The target was a quercetin dioxygenase-like cupin family protein from Deinococcus.

Target sequence: MKAVVRNWKDVPAEEPAPGVTRKYVHGEQAMVAQFELGGGSVVLWHEHPHEQISVIVSGRLRFEFGSPDAPDIMEAAAGDTVVIPGGLPHRVTVLEGARVLDVFAPPREDWTLARVEATDAG

Starting nanobody, numbered sequentially along its chain: QLQLVETGGGLVKPGGSLRLSCVVSGFTVSDAAMAWVRQAPGKELEWVSDISEKDKKPYYADSVKGRFTISTDNAKNTLYLQMSSLKPEDTAVYYCARFDSSDYEFASYWGQGTQVTVSS

Structure prediction before any mutation:
């Protein structure tokens, strides 16, 4: 594997949901995803083993962590960084339309496997 | 095989009420995280309300809290949104959505939407 340079303009965009644009680049051990999130979008309570670091480029988001019955609630805006340990349940509400960079370690194989399968249909 | 069909939209005067229904097939409504999402003309999608199989706790956007109620009826395999005290700003196409049990990050299945218009 050799070093590569990528520009976000050249990375294929995906729309996993209305109002959400996702692009990502990954190596073997880490992934960076760029999200454009429309205001009012919600990521429901979920968890994943991948450690996540969210860098808020613009907009405002509300994060809830831990348990739906007694969540730790935090807001983040441009310039903030949110560190989410692997396995920590969380929910995200987009208060103002946002651009977010999410770092995952290890890479989200659930995303990369789905993309390979879709392109192999030919 | 999986289908979500919204009904119950229509024209209503300010202060009025409507109940939206989302009949699902291919899965049991209480076994999935379900949401209502709306899109007003020329605007981005706006999450309205959700309820999940895990905690059964309903969640509401601040703009509708106290006026809208989300619920499910397992016997009819239906998700509901009871809307009251409707305002012109509630005018939108309302979509029923299901989040995949393996990926609560984004809705995997959407209905075709039902139009709600609040106007004098």
């Amino acid at each position: 594997m050799k070093a590569v340079v990528r520009n976000w303009k050249d990375v294929p965009a995906e729309e996993p949901a209305p109002g959400v644009t996702r692009k990502y680049v990954h190596g073997e051990q880490a992934m960076v995803a760029q999200f454009e999130l429309g205001g009012g979008s919600v990521v429901l309570w979920h968890e994943h083993p991948h450690e996540q670091i969210s860098v808020i480029v613009s907009g405002r988001l509300r994060f809830e962590f831990g348990s739906p019955d007694a969540p730790d609630i935090m807001e983040a805006a441009a310039g903030d960084t949110v560190v989410i340990p692997g396995g920590l349940p969380h929910r995200v509400t987009v208060l103002e339309g946002a651009r977010v960079l999410d770092v995952f370690a290890p890479p989200r194989e659930d995303w990369t496997l789905a993309r390979v399968e879709a392109t192999d249909a030919g | 095989q999986l289908q979500l069909v919204e009904t119950g939209g229509g024209l209503v005067k300010p202060g009025g009420s409507l109940r939206l229904s989302c009949v699902v097939s291919g899965f049991t409504v209480s076994d999935a995280a379900m949401a209502w999402v709306r899109q007003a003309p020329g605007k981005e999608l706006e999450w309205v309300s959700d309820i999940s199989e895990k905690d059964k706790k309903p969640y509401y956007a601040d703009s509708v809290k106290g006026r809208f109620t989300i619920s499910t009826d397992n016997a009819k395999n239906t998700l509901y949104l009871q809307m009251s005290s409707l305002k012109p700003e509630d005018t939108a196409v309302y979509y029923c959505a299901r989040f995949d049990s393996s990926d609560y990050e984004f809705a995997s299945y959407w209905g075709q939407g039902t139009q709600v218009t609040v106007s004098s």

The structures and binding effects described here, however plausible, were computed rather than measured.

The first variant gave the binder proline in place of Tyr104, methionine in place of Ala107 and valine in place of Ser108, all in the CDR3 loop. Once these were in, it was predicted to bind more loosely. Tyr104 had shared a backbone hydrogen bond with target Leu44, Ala107 had grazed target Pro16 and Ala17, and Ser108 had lacked a regular partner. The variant could not be placed reliably, leaving the cause unclear.

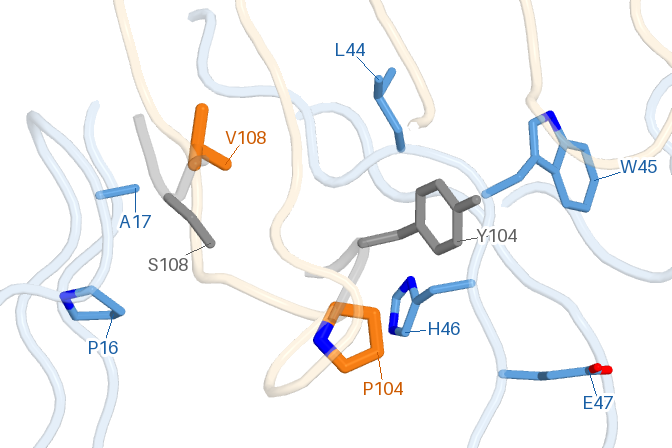
Proline for Tyr104 and valine for Ser108 near target Pro16, Ala17 and Leu44, with old side chains gray, new ones orange and target residues blue. Throughout, dashed lines are the polar contacts of just the one model drawn; the text counts only contacts that most of the models share.

Introducing methionine in place of both Asp50 and Phe99, with threonine in place of Glu105, brought a large predicted decline from the starting design. Asp50, in CDR2, had formed a salt bridge with target Arg91 and, like Phe99, rested against target Leu44. Glu105 had paired with target Arg108. No dependable pose emerged, and removing charged partners from the arginines may have contributed.

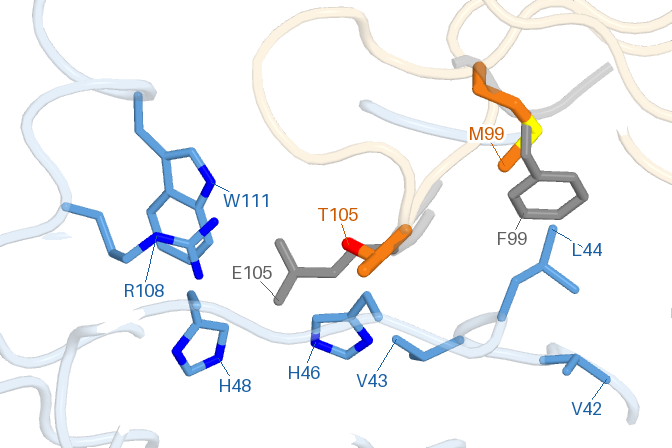
Threonine for Glu105 and methionine for Phe99, with target Leu44, His46 and Arg108.

When it came to histidine in place of Tyr59 and alanine in place of Tyr104, modelled binding got worse. Tyr59, in CDR2, had hydrogen-bonded to target Trp45 and lain against both it and Arg91. Both replacements were smaller, but where they settled was uncertain.

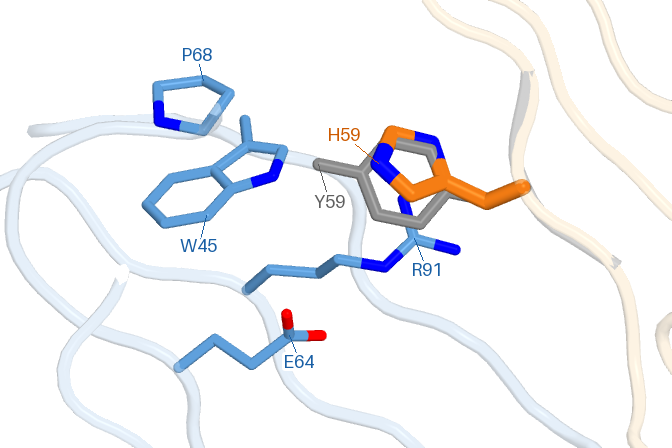
Histidine for Tyr59, overlaid on the earlier pose beside target Trp45 and Arg91.

Once serine stood in place of Tyr59 and glycine in place of Tyr104, the binder was expected to hold the target more loosely. These mutations removed both rings, by target Trp45 and Leu44, and glycine generally makes a loop more flexible. Without a trustworthy pose, neither could be singled out.

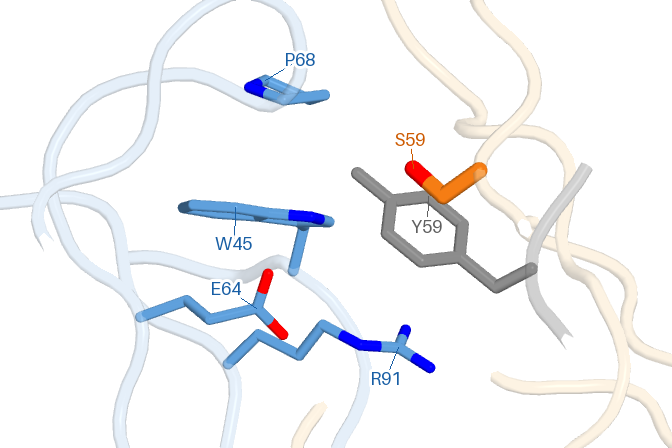
Serine for Tyr59, with target Trp45, Glu64 and Arg91.

Introducing valine in place of Ala33, glutamine in place of Tyr59 and leucine in place of Phe99 gave a decline in predicted binding. Ala33, in CDR1, had brushed target Leu44, which Phe99 also touched. The variant thus reshaped two neighbours of that leucine as well as the partner of target Trp45. Its placement was unresolved, and the starting design remained the running best.

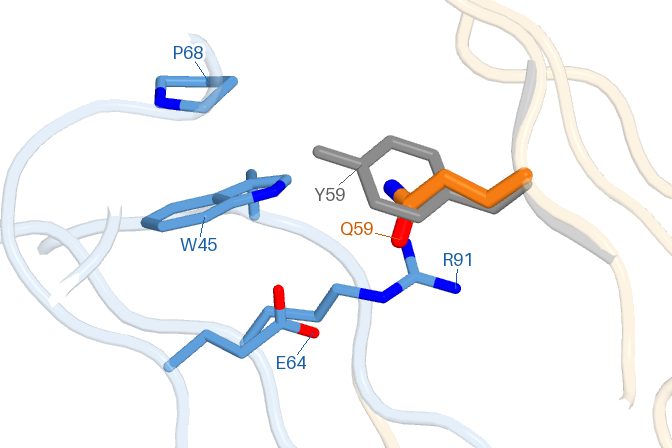
Glutamine for Tyr59, overlaid on the earlier pose near target Trp45 and Arg91.

With glutamate in place of Ser101, proline in place of Tyr104 and tyrosine in place of Glu105, computed binding got better. Tyr105 lay against target Val43 and His46 as the glutamate had, but gave up the hydrogen bond to His46 and the salt bridge to Arg108. Pro104 only skimmed target Leu44, and position 101 still had no lasting contact. The contacts alone did not explain the gain, though an aromatic ring on that partly nonpolar patch or a stiffer loop may have helped. All three mutations were carried forward.

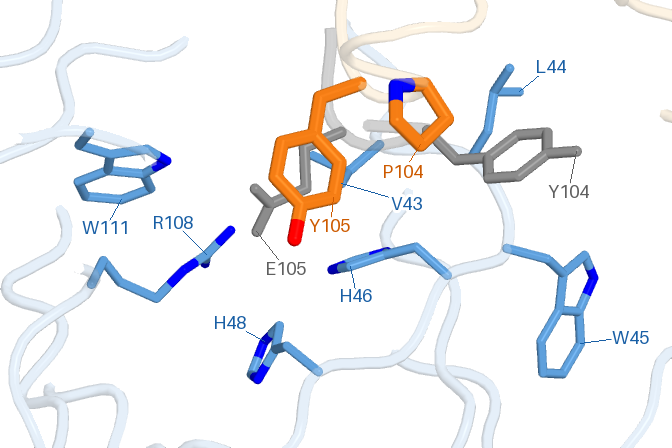
Tyrosine for Glu105 and proline for Tyr104, with target Val43, Leu44, His46 and Arg108.

Once this new running best received glycine in place of Tyr105 and arginine in place of Phe106, it was predicted to bind more loosely. Phe106 had covered target Pro16, Ala17 and Val20, a hydrophobic patch. Arginine kept only Pro16 and brought its positive charge close to target Arg22, while glycine gave up the packing on target Val43 and His46. Lost packing and repulsion probably outweighed the gains elsewhere, including a backbone hydrogen bond from binder Ala107 to target Pro16.

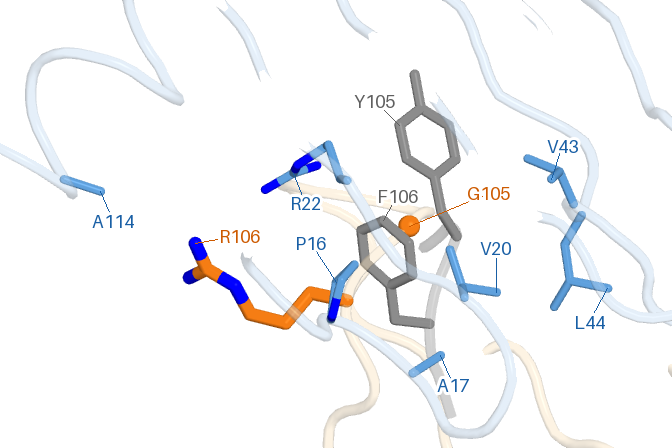
Arginine for Phe106 and glycine for Tyr105, with target Pro16, Val20, Arg22 and Val43.

Introducing methionine in place of Asp50 and tyrosine in place of Lys57 produced a steep decline in modelled binding. Lys57 had made only glancing contact with target Pro68, whereas Asp50 had held the salt bridge to target Arg91. The new pose was unreliable, but neutral methionine could not have supplied that charge pairing.

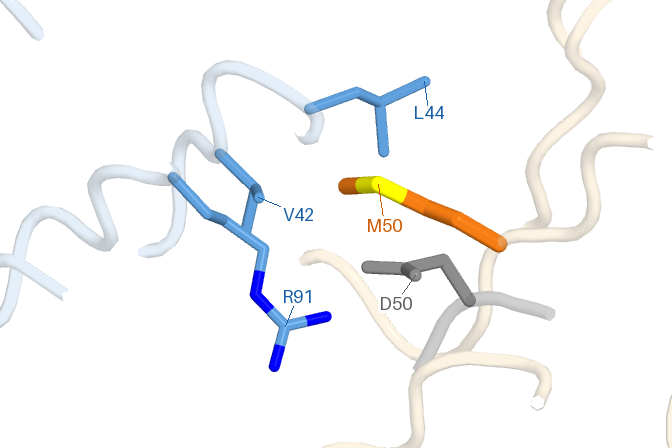
Methionine for Asp50, with target Val42, Leu44 and Arg91.

As for valine in place of Ala33 and leucine in place of Asp50, predicted binding got much worse. Ala33 had been a marginal neighbour of target Leu44. Leucine roughly resembles aspartate in shape but has no charge, so suspicion again fell on the lost bridge to target Arg91, although no convincing structure emerged.

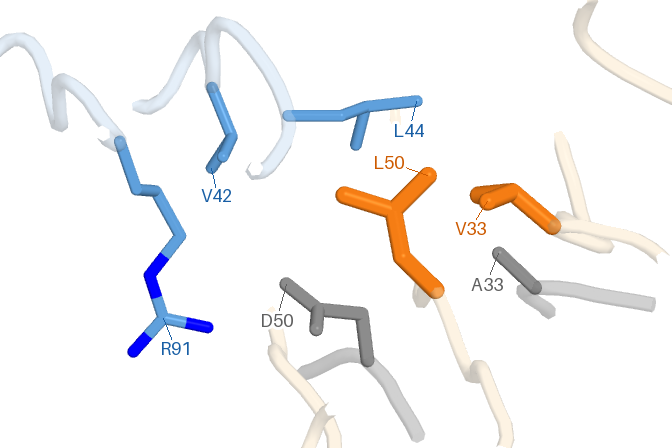
Leucine for Asp50 and valine for Ala33, with target Val42, Leu44 and Arg91.

Once glycine was put in place of Lys56 and proline in place of Ala107, the binder was expected to bind far more loosely. Lys56 had leaned on target Pro68 and Ala107 had grazed target Ala17 and Pro18, but neither replacement kept a steady contact. The binder shifted, separating its Trp47, Tyr105 and Trp110 from target Thr93, His46 and Pro18, respectively, and bringing its Asp55 near the like-charged target Asp69. Altered backbone flexibility in either loop could have been responsible.

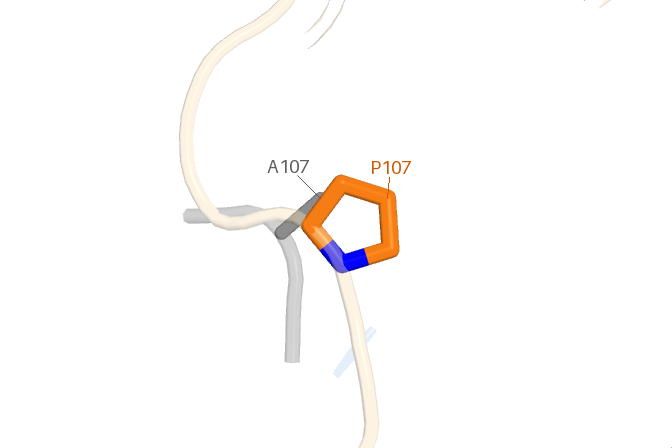
Proline for Ala107, with no target residue near enough to be drawn.

Introducing valine in place of Ala33, proline in place of Asp55 and methionine in place of Phe106 led to a decline in computed binding. Val33 gained packing against target Leu44, and position 55 traded target Trp45 for Asp69. Met106, however, scarcely reached target Pro16, suggesting that a flexible chain covered this patch less well than a ring. The binder also moved, pulling its Trp47 off target Gly40 and Thr93 and breaking the salt bridge from its Asp62 to target Arg62.

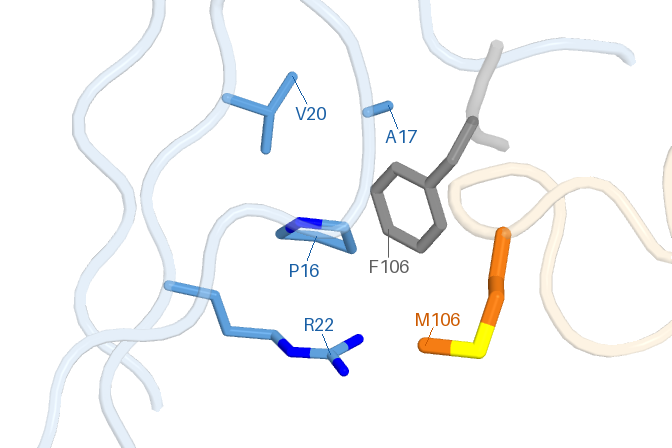
Methionine for Phe106, with target Pro16, Ala17, Val20 and Arg22.

When it came to tyrosine in place of Lys56 and tryptophan in place of Pro104, predicted binding got far worse. Lys56 had rested on target Pro68, and Pro104 had lightly touched target Leu44. The bulky rings may have been hard to accommodate, but the pose was too uncertain to tell.

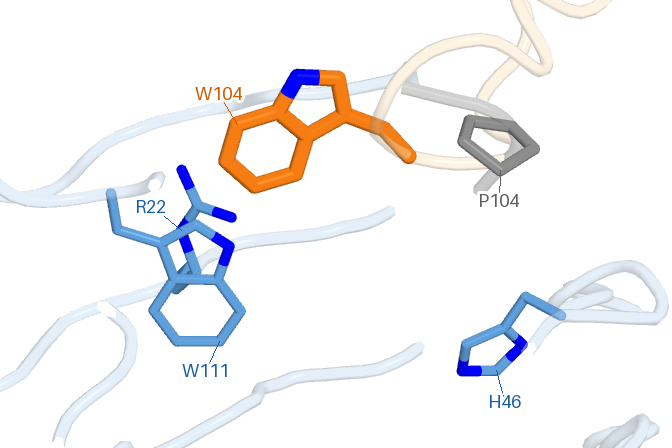
Tryptophan for Pro104, overlaid on the earlier pose near target Arg22, His46 and Trp111.

Once tyrosine in place of Lys56 was combined with histidine in place of Tyr105, the modelled grip loosened. Tyr56 lost touch with target Pro68. His105 kept target Val43 but left His46 for Pro16, Phe35 and a backbone hydrogen bond with Ala17. These new contacts apparently did not make up for a shift that again cost binder Trp47 some packing and binder Asp62 its salt bridge.

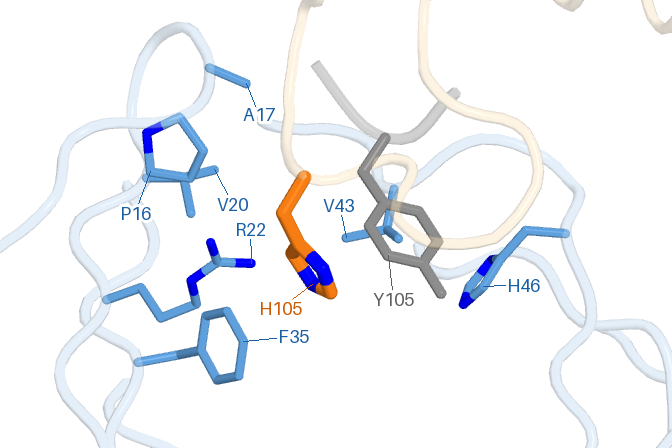
Histidine for Tyr105, with target Pro16, Ala17, Phe35, Val43 and His46.

Introducing threonine in place of Tyr105 and tryptophan in place of Phe106 brought a predicted decline in binding. The original pair had spanned target Val43, His46, Pro16, Ala17 and Val20, whereas both replacements settled on Pro16 alone. The binder moved, with the same losses at its Trp47 and Asp62. The fit of this CDR3 pair seemed to influence how the framework met the target.

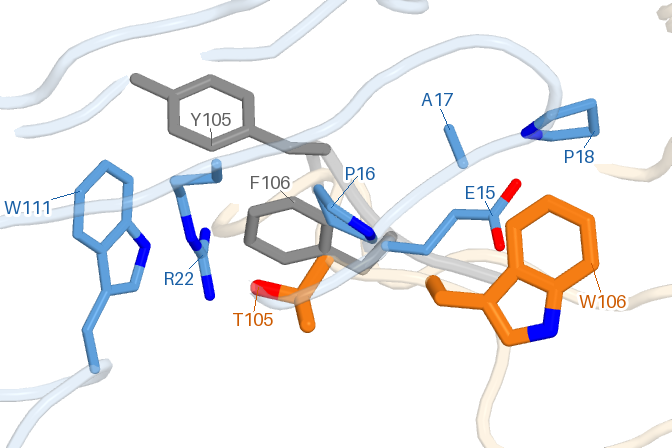
Threonine for Tyr105 and tryptophan for Phe106 near target Pro16, Ala17 and Arg22, with the old binder overlaid on the new pose.

With proline in place of Tyr59 and glycine in place of Asp100, predicted binding got much better. Pro59 gave up the hydrogen bond to target Trp45 and only brushed Arg91, while position 100 had no consistent contact before or after. The gains lay elsewhere: binder Glu44 packed against target Gly39, and binder Asp103 gained a backbone hydrogen bond to target Trp111. An indirect effect on backbone shape was plausible, though neither mutation could be credited alone. Both joined the running best.

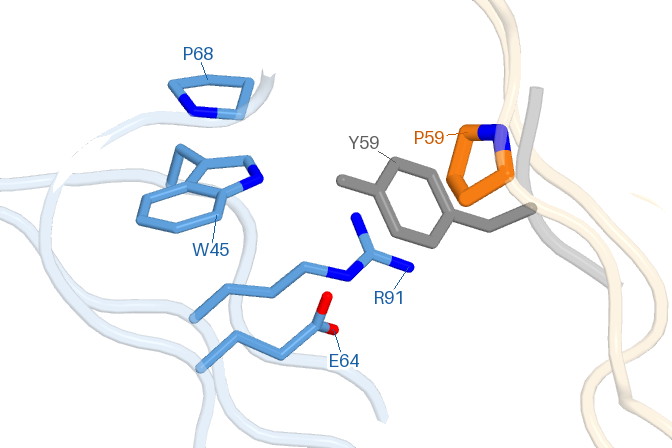
Proline for Tyr59, with target Trp45, Pro68 and Arg91.

Once tyrosine went in place of Asp50 and aspartate in place of Pro59, the binder was predicted to bind much more loosely. Both positions had faced target Arg91, Asp50 through its salt bridge. No reliable pose was found, and an acid at position 59 apparently could not stand in for the one removed, at least alongside a bulky tyrosine.

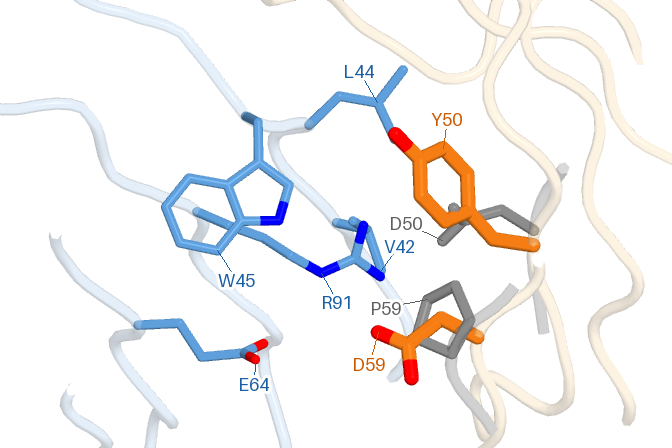
Tyrosine for Asp50 and aspartate for Pro59, overlaid on the earlier pose near target Trp45, Glu64 and Arg91.

Introducing tryptophan in place of Asp50, glutamate in place of Asp103 and isoleucine in place of Phe106 gave a large decline in computed binding. Asp50 and Asp103 had paired with target Arg91 and Arg108, and Phe106 had nestled among target Pro16, Ala17, Val20, Phe35, Leu37 and Val43. The new contacts could not be established, but losing a charge and a well-packed ring seemed likelier causes than lengthening an acid.

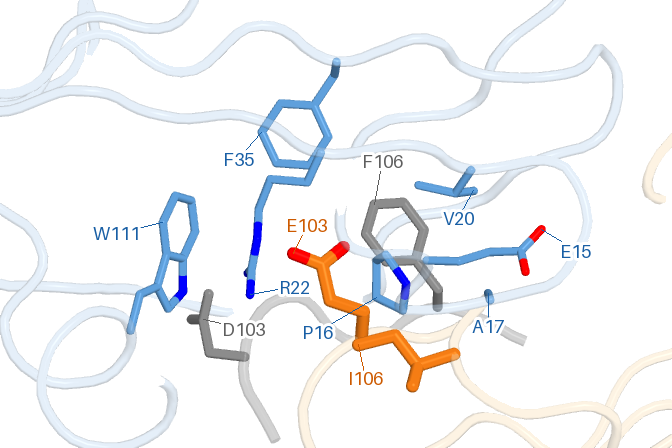
Isoleucine for Phe106 and glutamate for Asp103, overlaid on the earlier pose near target Pro16, Val20, Phe35 and Trp111.

When it came to methionine in place of Ala107 and valine in place of Ser108, modelled binding got better. Ala107 had merely skimmed the target, while the longer methionine packed against target Ser41 and Val42. Val108 gave up serine's hydrogen bond to the backbone of target Pro16 and kept only light contact there. The added packing may have outweighed that loss, and both mutations were kept.

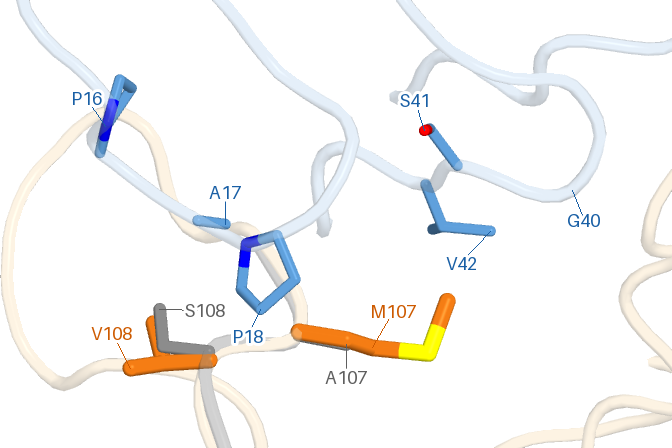
Methionine for Ala107 and valine for Ser108, with target Pro16, Ser41 and Val42.

That variant was the best overall, predicted to bind far better than the starting nanobody, with a confidently modelled interface. It carried Pro59, Gly100, Glu101, Pro104, Tyr105, Met107 and Val108.

Final sequence: QLQLVETGGGLVKPGGSLRLSCVVSGFTVSDAAMAWVRQAPGKELEWVSDISEKDKKPPYADSVKGRFTISTDNAKNTLYLQMSSLKPEDTAVYYCARFGESDPYFMVYWGQGTQVTVSS

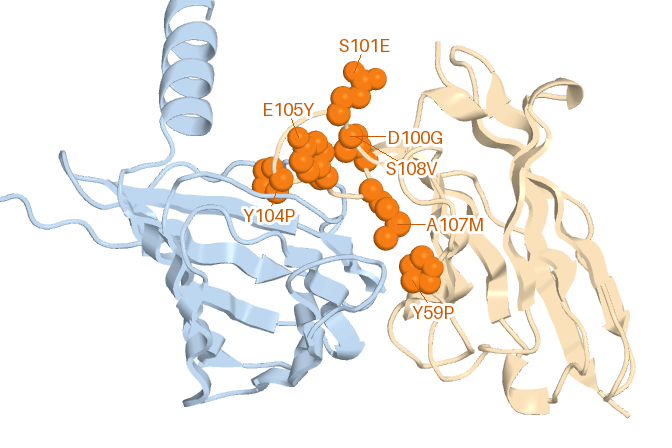
The final complex, with the target pale blue, the binder pale orange and side chains that differ from the start as orange spheres.

The predictions favored a binder with an aromatic pair in CDR3: phenylalanine at 106 in the hydrophobic patch around target Pro16, Val20 and Phe35, and tyrosine at 105 against target Leu44 and His46, with a backbone hydrogen bond to Leu44. Nonpolar neighbours extended that surface, with Phe99 and Met107 on target Val42 and Pro104 on target Phe35 and Trp111. They also favored aspartate at 50 opposite target Arg91. Every variant that replaced it fared far worse, although each carried other mutations too. Binder Asp62 and Asp103 met target Arg62 and Arg108, while the framework added hydrogen bonds from Glu44 and Leu45 and packing from Trp47 and Trp110.

The predictions disfavored variants that removed the acid at 50, replaced either ring of the aromatic pair, set a positive charge beside target Arg22 or pulled binder Trp47 off its contacts. Other choices depended on their setting. Pro104, Met107 and Val108 together weakened predicted binding in the starting nanobody, yet all three belonged to the best design, where Pro59, Gly100, Glu101 and Tyr105 accompanied them.